Student: Which surface of the target, a DUF306 domain-containing protein from Frischella, does this 93-residue minibinder cover?

The target sequence is: MRSKCMKNVFYLLMILTGTILLSGCDDKDKTDIMKEELQHHRFLLVKANGENVAPEKQAFIEFSEKLTFNGKMCNTFFGEASLNKDTITSKNLSSTQKYCSDDQQLNKLDGIVSDLFTNGAKVKIKHDYDTTYLELSNKSNELHFEVKDLM

The starting binder is: DDSYENFNPAIEFYDEDDGEEYALFLSFRYDKKKDEPEIKSVWLMDEGDDYEFSKASIENVKIKKVTEDYVELSYKDGDKTYDFKSKLKKYKQ

The predicted pose of the binder on its target:
């Protein structure tokens, strides 16, 4: 079933869908589903603006209950997110102020995280076999993560 | 909006007793007319413990001075007291 919030409810062959549908035919349900997908997970960054990010860099973002988030690119950061449907933003992103002289990609990633959270980003979650992927994107930047919860 | 400003400085520091680096994340609101800071939250991250992130007591932080450019504060961690001076960002694009 390919659930879309606004489906016809005729009992047609396409119908099995959306059943139930919990889904979320309203904005609050979609927000709640997205919150559950984010919270209590650590997401390892694997690609930024089309460039691979080496896993040994351990660049990550983690979400807690009530969507506080923390992570590290070059600098360590924290914030409290607001989520409206699939758009995430933060008004209180805070970050340490060091410079990674040996890794310019990490320095750039600090700015990308700041842009996504301060200007707002679309959240996409994809489950593919045994892996969960997270995408955060807006007009300017796009980050791709995969879940790394086991530690 | 003229009378209040919100700030979110972060301060890295080193604890000699456990050999680990920490980051203190402070959120506070400043009333310019009354010259009064109000701490909204304090969070501590332990980089040496897999970036463990926890809420700290607001009462362990005292803001001593707020200017356009920096904040001076103390942070009490048990029987230790740290004194910090942290740049307040004027970063606007």
């Amino acid at each position: 079933m390919r659930s879309k919030c606004m489906k016809n409810v005729f009992y047609l062959l396409m119908i099995l869908t959306g059943t139930i549908l919990l889904s979320g035919c309203d904005d609050k349900d979609k927000t709640d589903i997205m919150k559950e997908e984010l919270q209590h997970h650590r997401f390892l960054l694997v690609k930024a603006n089309g460039e691979n990010v080496a896993p040994e860099k351990q660049a990550f973002i983690e979400f807690s209950e009530k969507l506080t988030f923390n992570g590290k690119m070059c600098n360590t950061f924290f914030g409290e997110a607001s989520l409206n449907k699939d758009t995430i933003t933060s008004k209180n992103l805070s970050s340490t102020q060091k410079y990674c002289s040996d890794d310019q990609q990490l320095n750039k990633l600090d700015g990308i995280v700041s842009d996504l959270f301060t200007n707002g980003a679309k959240v996409k979650i994809k489950h593919d076999y045994d892996t969960t992927y997270l995408e955060l994107s807006n007009k300017s930047n796009e980050l791709h993560f995969e879940v790394k919860d086991l530690m | 909006d003229d009378s209040y400003e919100n700030f979110n400085p972060a301060i890295e520091f080193y604890d000699e007793d456990d050999g680990e680096e920490y980051a203190l994340f402070l959120s506070f609101r400043y009333d310019k007319k009354k010259d009064e800071p109000e701490i909204k939250s304090v969070w501590l991250m332990d980089e040496g413990d897999d970036y463990e992130f926890s809420k700290a007591s607001i009462e362990n932080v005292k803001i001593k001075k707020v200017t356009e450019d920096y904040v001076e504060l103390s942070y009490k961690d048990g029987d230790k007291t740290y004194d910090f001076k942290s740049k307040l960002k004027k970063y606007k694009q």

Tutor: It lies across the target strands carrying R42, F60, N70 and T76 through F78, and the neighbouring loop from N92 to K98. Nothing here is measured: the structures and all effects on binding are a model's predictions. Each candidate is compared with the parent sequence, meaning the best design so far.

Student: What happens with N8L/A10P/M45N?

Tutor: Predicted binding is far weaker. In the parent sequence, loop residue N8 hydrogen-bonds through its backbone to target S94, while strand residues A10 and M45 meet target S95 and T96, and N70 and T76, respectively. The candidate has no reliable placement. Proline may disrupt the strand, but its effect is not isolated.

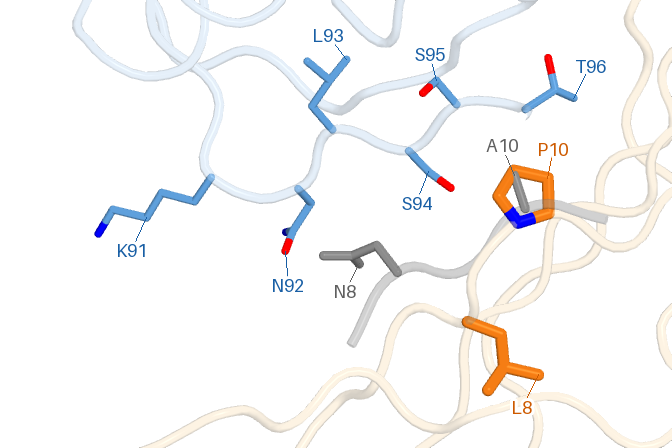
A10P and N8L beside target residues K91 through T96, with old side chains gray, new ones orange and the target blue. Each close-up shows one of several predicted models, with close polar atoms joined by dashes; the text counts only contacts that most of the models share.

Student: And E47T/Y51E, in a loop and strand 5?

Tutor: It ranks lower. Binder E47 loses its hydrogen bond to target T76, and position 51 trades packing against target F60 and K72 for a salt bridge with target R42. Binder D50 loses its own bonds to that arginine, so the new pairing probably costs more than it supplies.

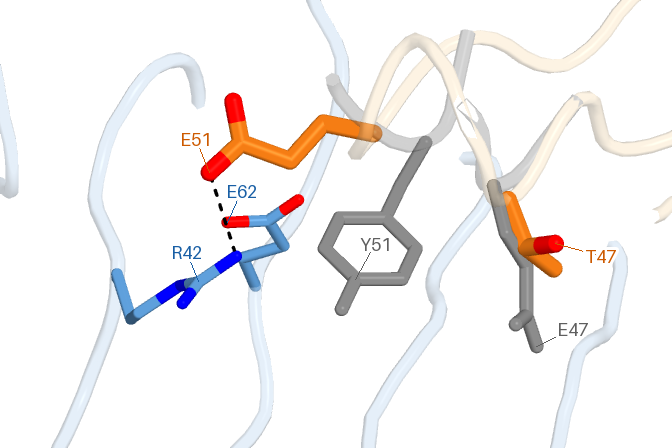
Y51E and E47T with target R42 and E62, the old binder overlaid on the new pose.

Student: What does E52R do in strand 5?

Tutor: It is expected to help, and it enters the parent sequence. Neither side chain holds a steady contact with the target here, so contacts do not explain the gain.

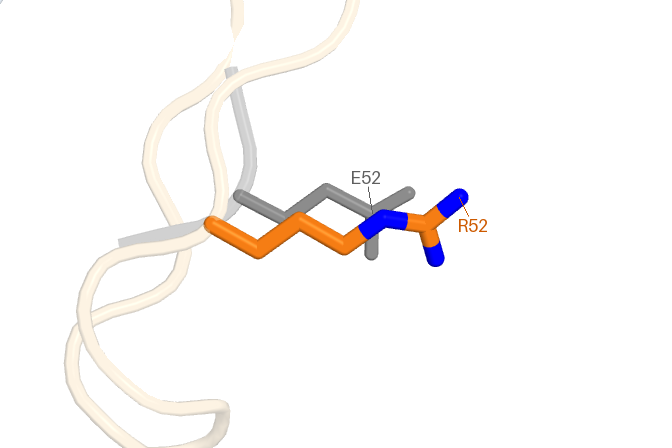
E52R, with no target residue near enough to draw.

Student: How about F25Y in strand 3?

Tutor: The modelled interface deteriorates sharply. Binder F25 nestles among target T76, F77, F78, S94 and T96. Tyrosine hydrogen-bonds to that T76, but the binder shifts. The site seems unable to take an added hydroxyl without disturbing the wider fit.

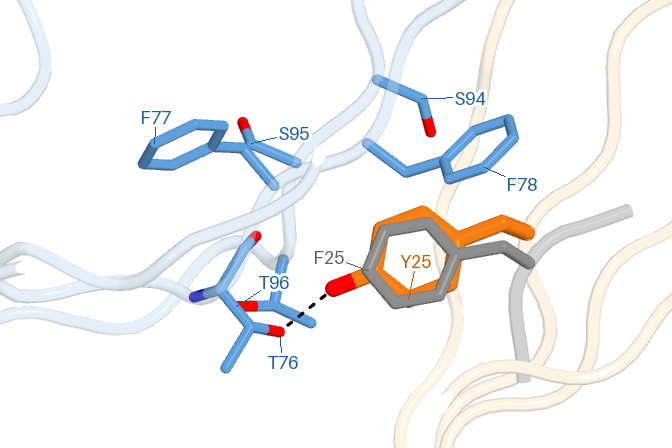
F25Y among target T76, F77, F78 and S94.

Student: And E12F in strand 2?

Tutor: It is predicted to bind more weakly. Both residues rest against target T96, so the ring finds no new partner. It also cannot form the salt bridge to target K98 seen in the starting design, which may matter, although the current parent sequence lacks that bridge too.

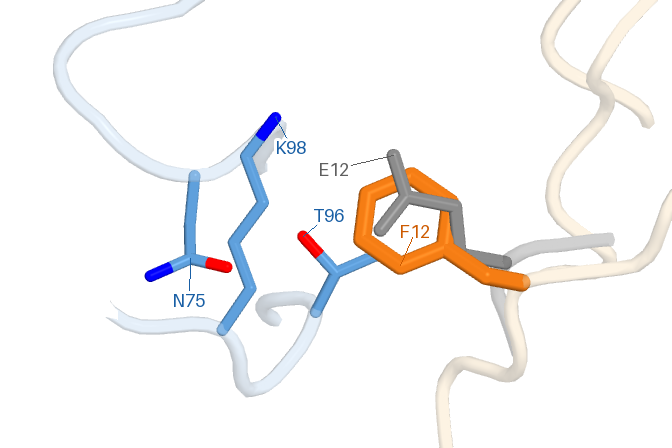
E12F near target N75, T96 and K98.

Student: What about the loop changes E47L/Q93N?

Tutor: This candidate ranks higher and becomes the parent sequence. Binder E47 has no steady partner by now, whereas leucine lies against target T76, whose methyl group suits a nonpolar neighbour. Binder M45 and Y51 also gain contact with target N70 and Q58, respectively. Position 93 only grazes target K91 either way, so leucine is the likelier contributor, though it is not tested alone.

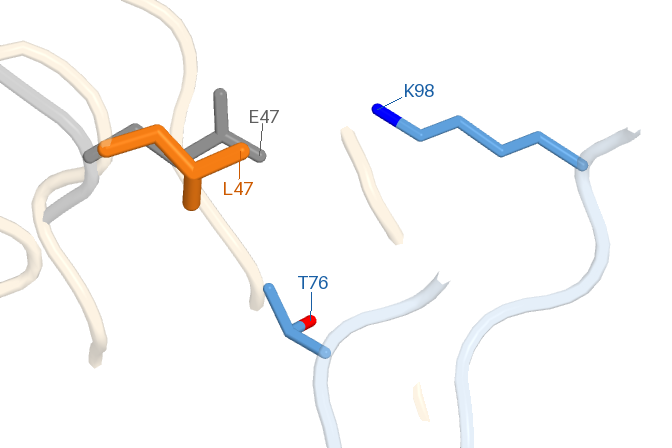
E47L with target T76 and K98.

Student: How does N8V/F53V fare?

Tutor: It ranks far lower. Binder N8's hydrogen bond to the backbone of target N92 disappears, and V8 bonds to target L93 through its backbone. In strand 5, V53 still meets target N70 and F78, but with less surface than phenylalanine. The binder shifts, and either change could be responsible.

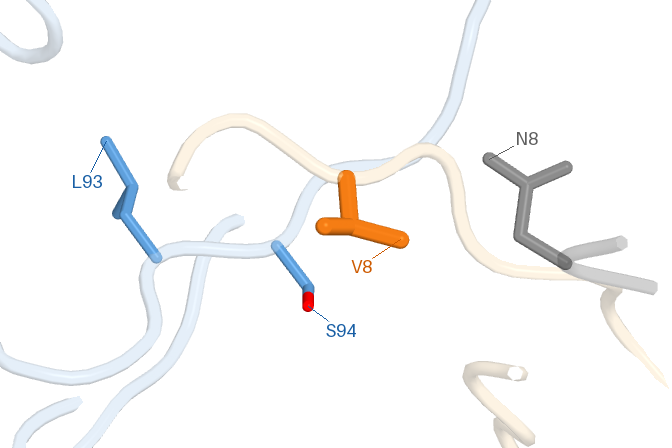
N8V by target L93 and S94, the old binder overlaid on the new pose.

Student: What comes of N8Y/A10R/Y51R?

Tutor: It is expected to hurt badly. The model cannot settle on a bound arrangement. Binder N8 and A10 sit close against the target loop, where bulky replacements may not fit, and arginine removes the ring that binder Y51 lays against target Q58, F60 and K72.

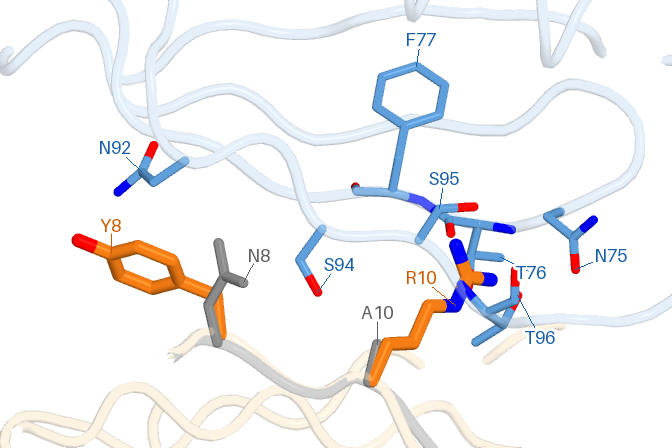
N8Y and A10R, overlaid on the earlier pose, near target N92, S94, S95 and T96.

Student: And A23T/S27K/K87T, in strands 3 and 8?

Tutor: It is predicted to bind more tightly, and all three changes carry forward. Binder A23 only brushes target T76, while threonine hydrogen-bonds to it. Binder S27 has no steady partner, while the longer, positive lysine forms a salt bridge with target E80. Position 87 stays at the fringe, by target Q97. Both new bonds plausibly help, even as binder D50 loses its salt bridge to target R42.

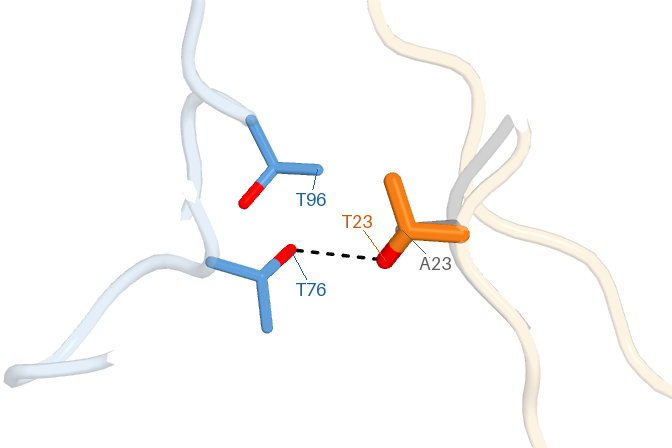
A23T next to target T76 and T96.

Student: What does F25M/K27R/Y91R give?

Tutor: Much weaker predicted binding. No dependable complex emerges. The changes replace binder F25's ring, the lysine paired with target E80, and a loop tyrosine touching target N92. Given the result for F25Y, losing the ring is a reasonable suspect.

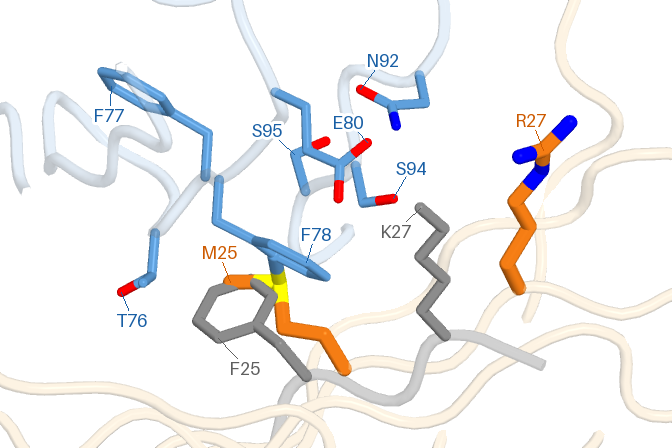
F25M and K27R with target T76, F78, E80 and S94.

Student: And P9A, in the loop before strand 2?

Tutor: The modelled interface deteriorates. Either residue only skims target S94, but binder N8 loses its backbone hydrogen bond there, and binder K27 leaves target E80 for target F78 and N92. Proline's rigidity may hold this loop in position.

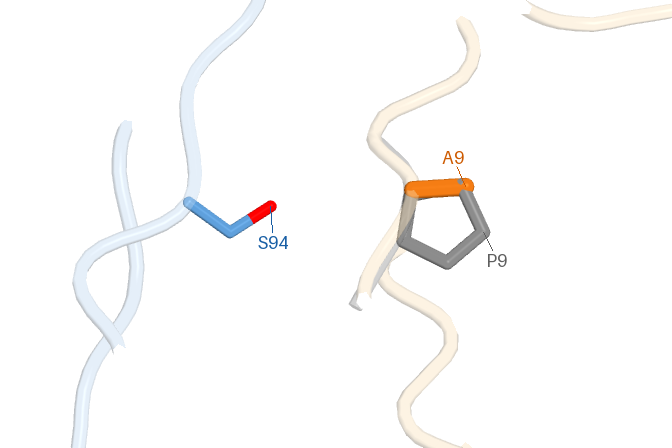
P9A beside target S94.

Student: How does F53H/Y91G/K92P compare?

Tutor: It ranks much lower. Histidine keeps contact with target N70 and F78 and adds hydrogen bonds to target T68 and N70. However, the altered tail residues let go of target K91 and N92, and binder K27 loses its salt bridge. The added bonds apparently fail to compensate.

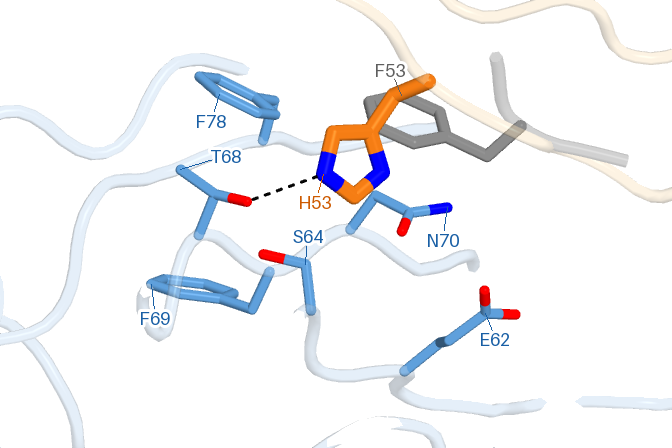
F53H among target T68, N70 and F78.

Student: What about the loop change D50N?

Tutor: Predicted binding is about the same, so the parent sequence stays. The hydrogen bond to target R42 uses the binder's backbone and survives. Asparagine adds a bond to target Q58, while binder E12 swaps its salt bridge with target K98 for a hydrogen bond to target T96, perhaps an even trade.

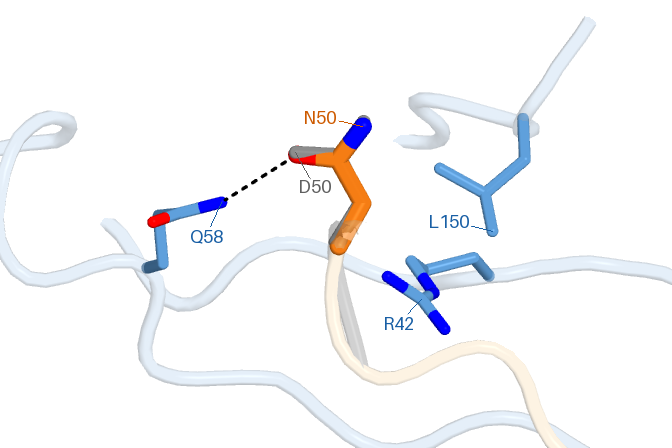
D50N with target R42, Q58 and L150.

Student: And W43F/F53V/S54T, across strands 4 and 5?

Tutor: It is expected to hurt. Binder positions 43 and 53 still touch target F78, but smaller side chains probably cover its ring less fully. Position 54 has no lasting contact before or after.

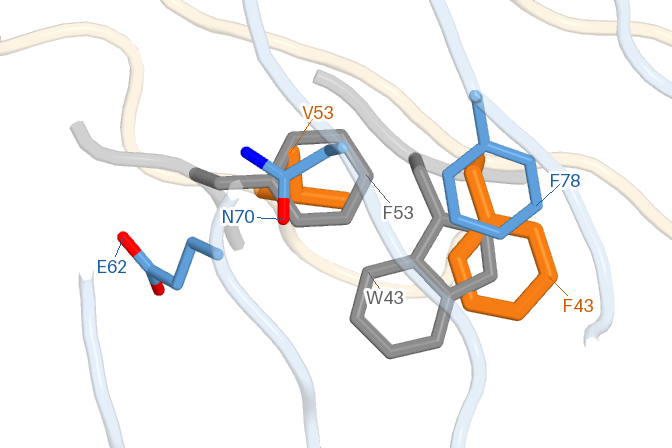
F53V and W43F near target E62, N70 and F78.

Student: What happens with W43N/F53T?

Tutor: It is predicted to bind far more weakly. Both residues still reach target F78, and threonine hydrogen-bonds to target N70. Small polar groups are probably poor substitutes for aromatic rings around a hydrophobic phenylalanine, which fits the milder loss with the nonpolar replacements.

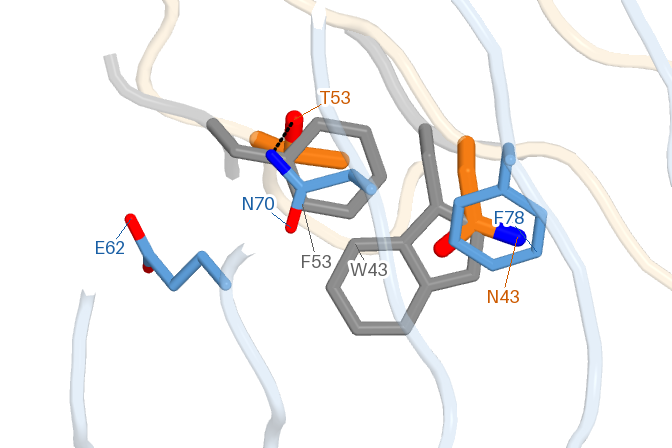
F53T and W43N near target E62, N70 and F78.

Student: How about F25Y/K27H/R52I?

Tutor: It ranks far lower. No trustworthy pose is available to inspect. F25Y is already unfavourable alone, histidine is shorter and mostly uncharged where lysine pairs with target E80, and binder R52 now leans against target L150 in the parent sequence. Each change could contribute.

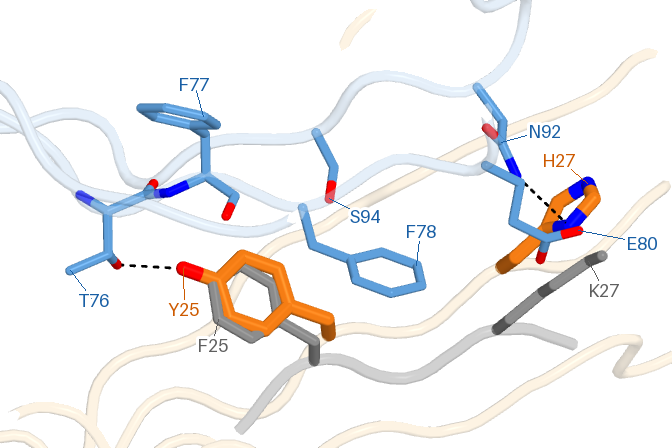
F25Y and K27H with target T76, F78, E80 and S94.

Student: And A10E/R52V?

Tutor: Predicted binding is much weaker. The binder's placement is again uncertain. Glutamate may crowd target S95 and T96 and bury a charge where alanine fits, while valine may not reach target L150.

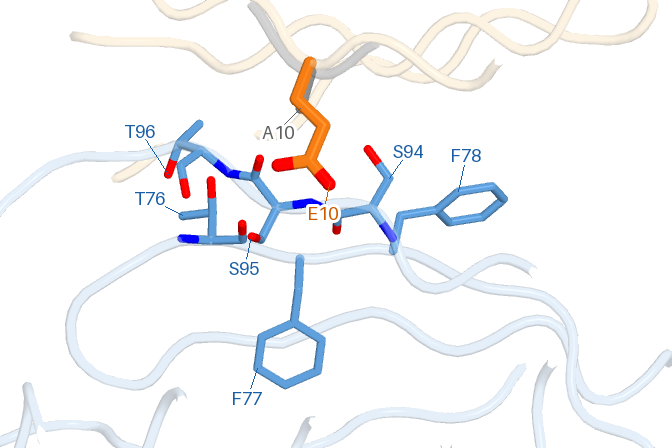
A10E, overlaid on the earlier pose, near target S94, S95 and T96.

Student: What does R52M do?

Tutor: It ranks lower. Methionine loses arginine's contact with target L150. Since arginine also outranks glutamate here, its reach or positive charge may be useful.

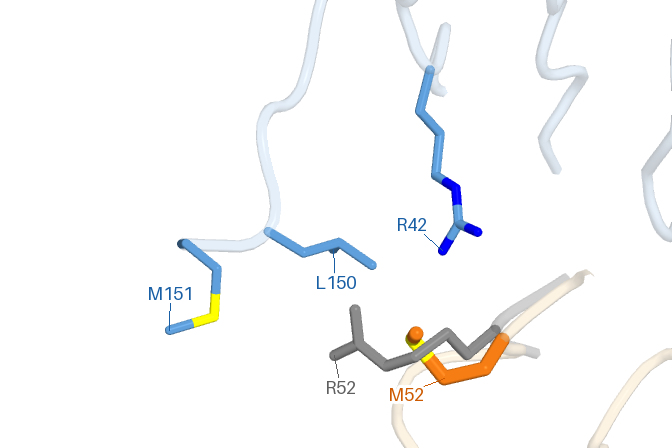
R52M with target R42, L150 and M151.

Student: Which design is best overall?

Tutor: The one carrying A23T/S27K/E47L/E52R/K87T/Q93N, which ranks far higher than the start and has a confidently predicted interface.

Its sequence is: DDSYENFNPAIEFYDEDDGEEYTLFLKFRYDKKKDEPEIKSVWLMDLGDDYRFSKASIENVKIKKVTEDYVELSYKDGDKTYDFKSTLKKYKN

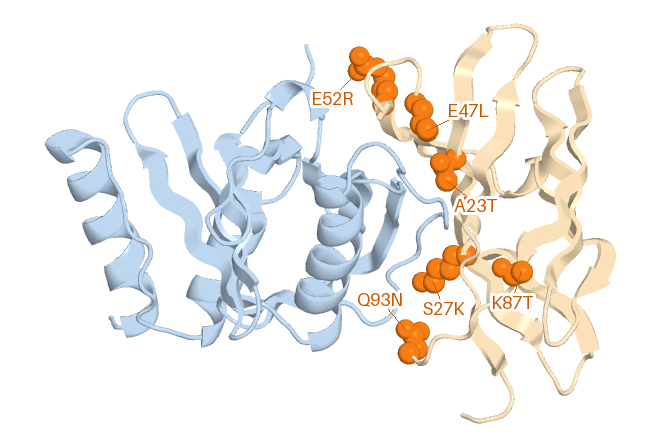
The final complex, with the target pale blue, the binder pale orange and side chains that differ from the start as orange spheres.

Student: So what does this target want from a binder?

Tutor: The predictions favor an aromatic core, with binder F25, W43 and F53 around target F78, flanked by binder Y51 against target F60 and K72. Around target T76, they favor nonpolar M45 and L47 and a hydrogen-bonding T23 on the binder. Along the target's loop, they favor binder N8 for hydrogen bonds, a rigid P9 and a small A10. At the edges, binder K27 and E12 complement the charges of target E80 and K98, and binder R52 reaches target L150.

Several of these preferences come from grouped changes and remain tentative. The predictions argue against a hydroxyl on binder F25, smaller or polar residues at 43 and 53, and proline or large charged residues at 10. An extra hydrogen bond is not expected to pay when it disturbs the aromatic fit.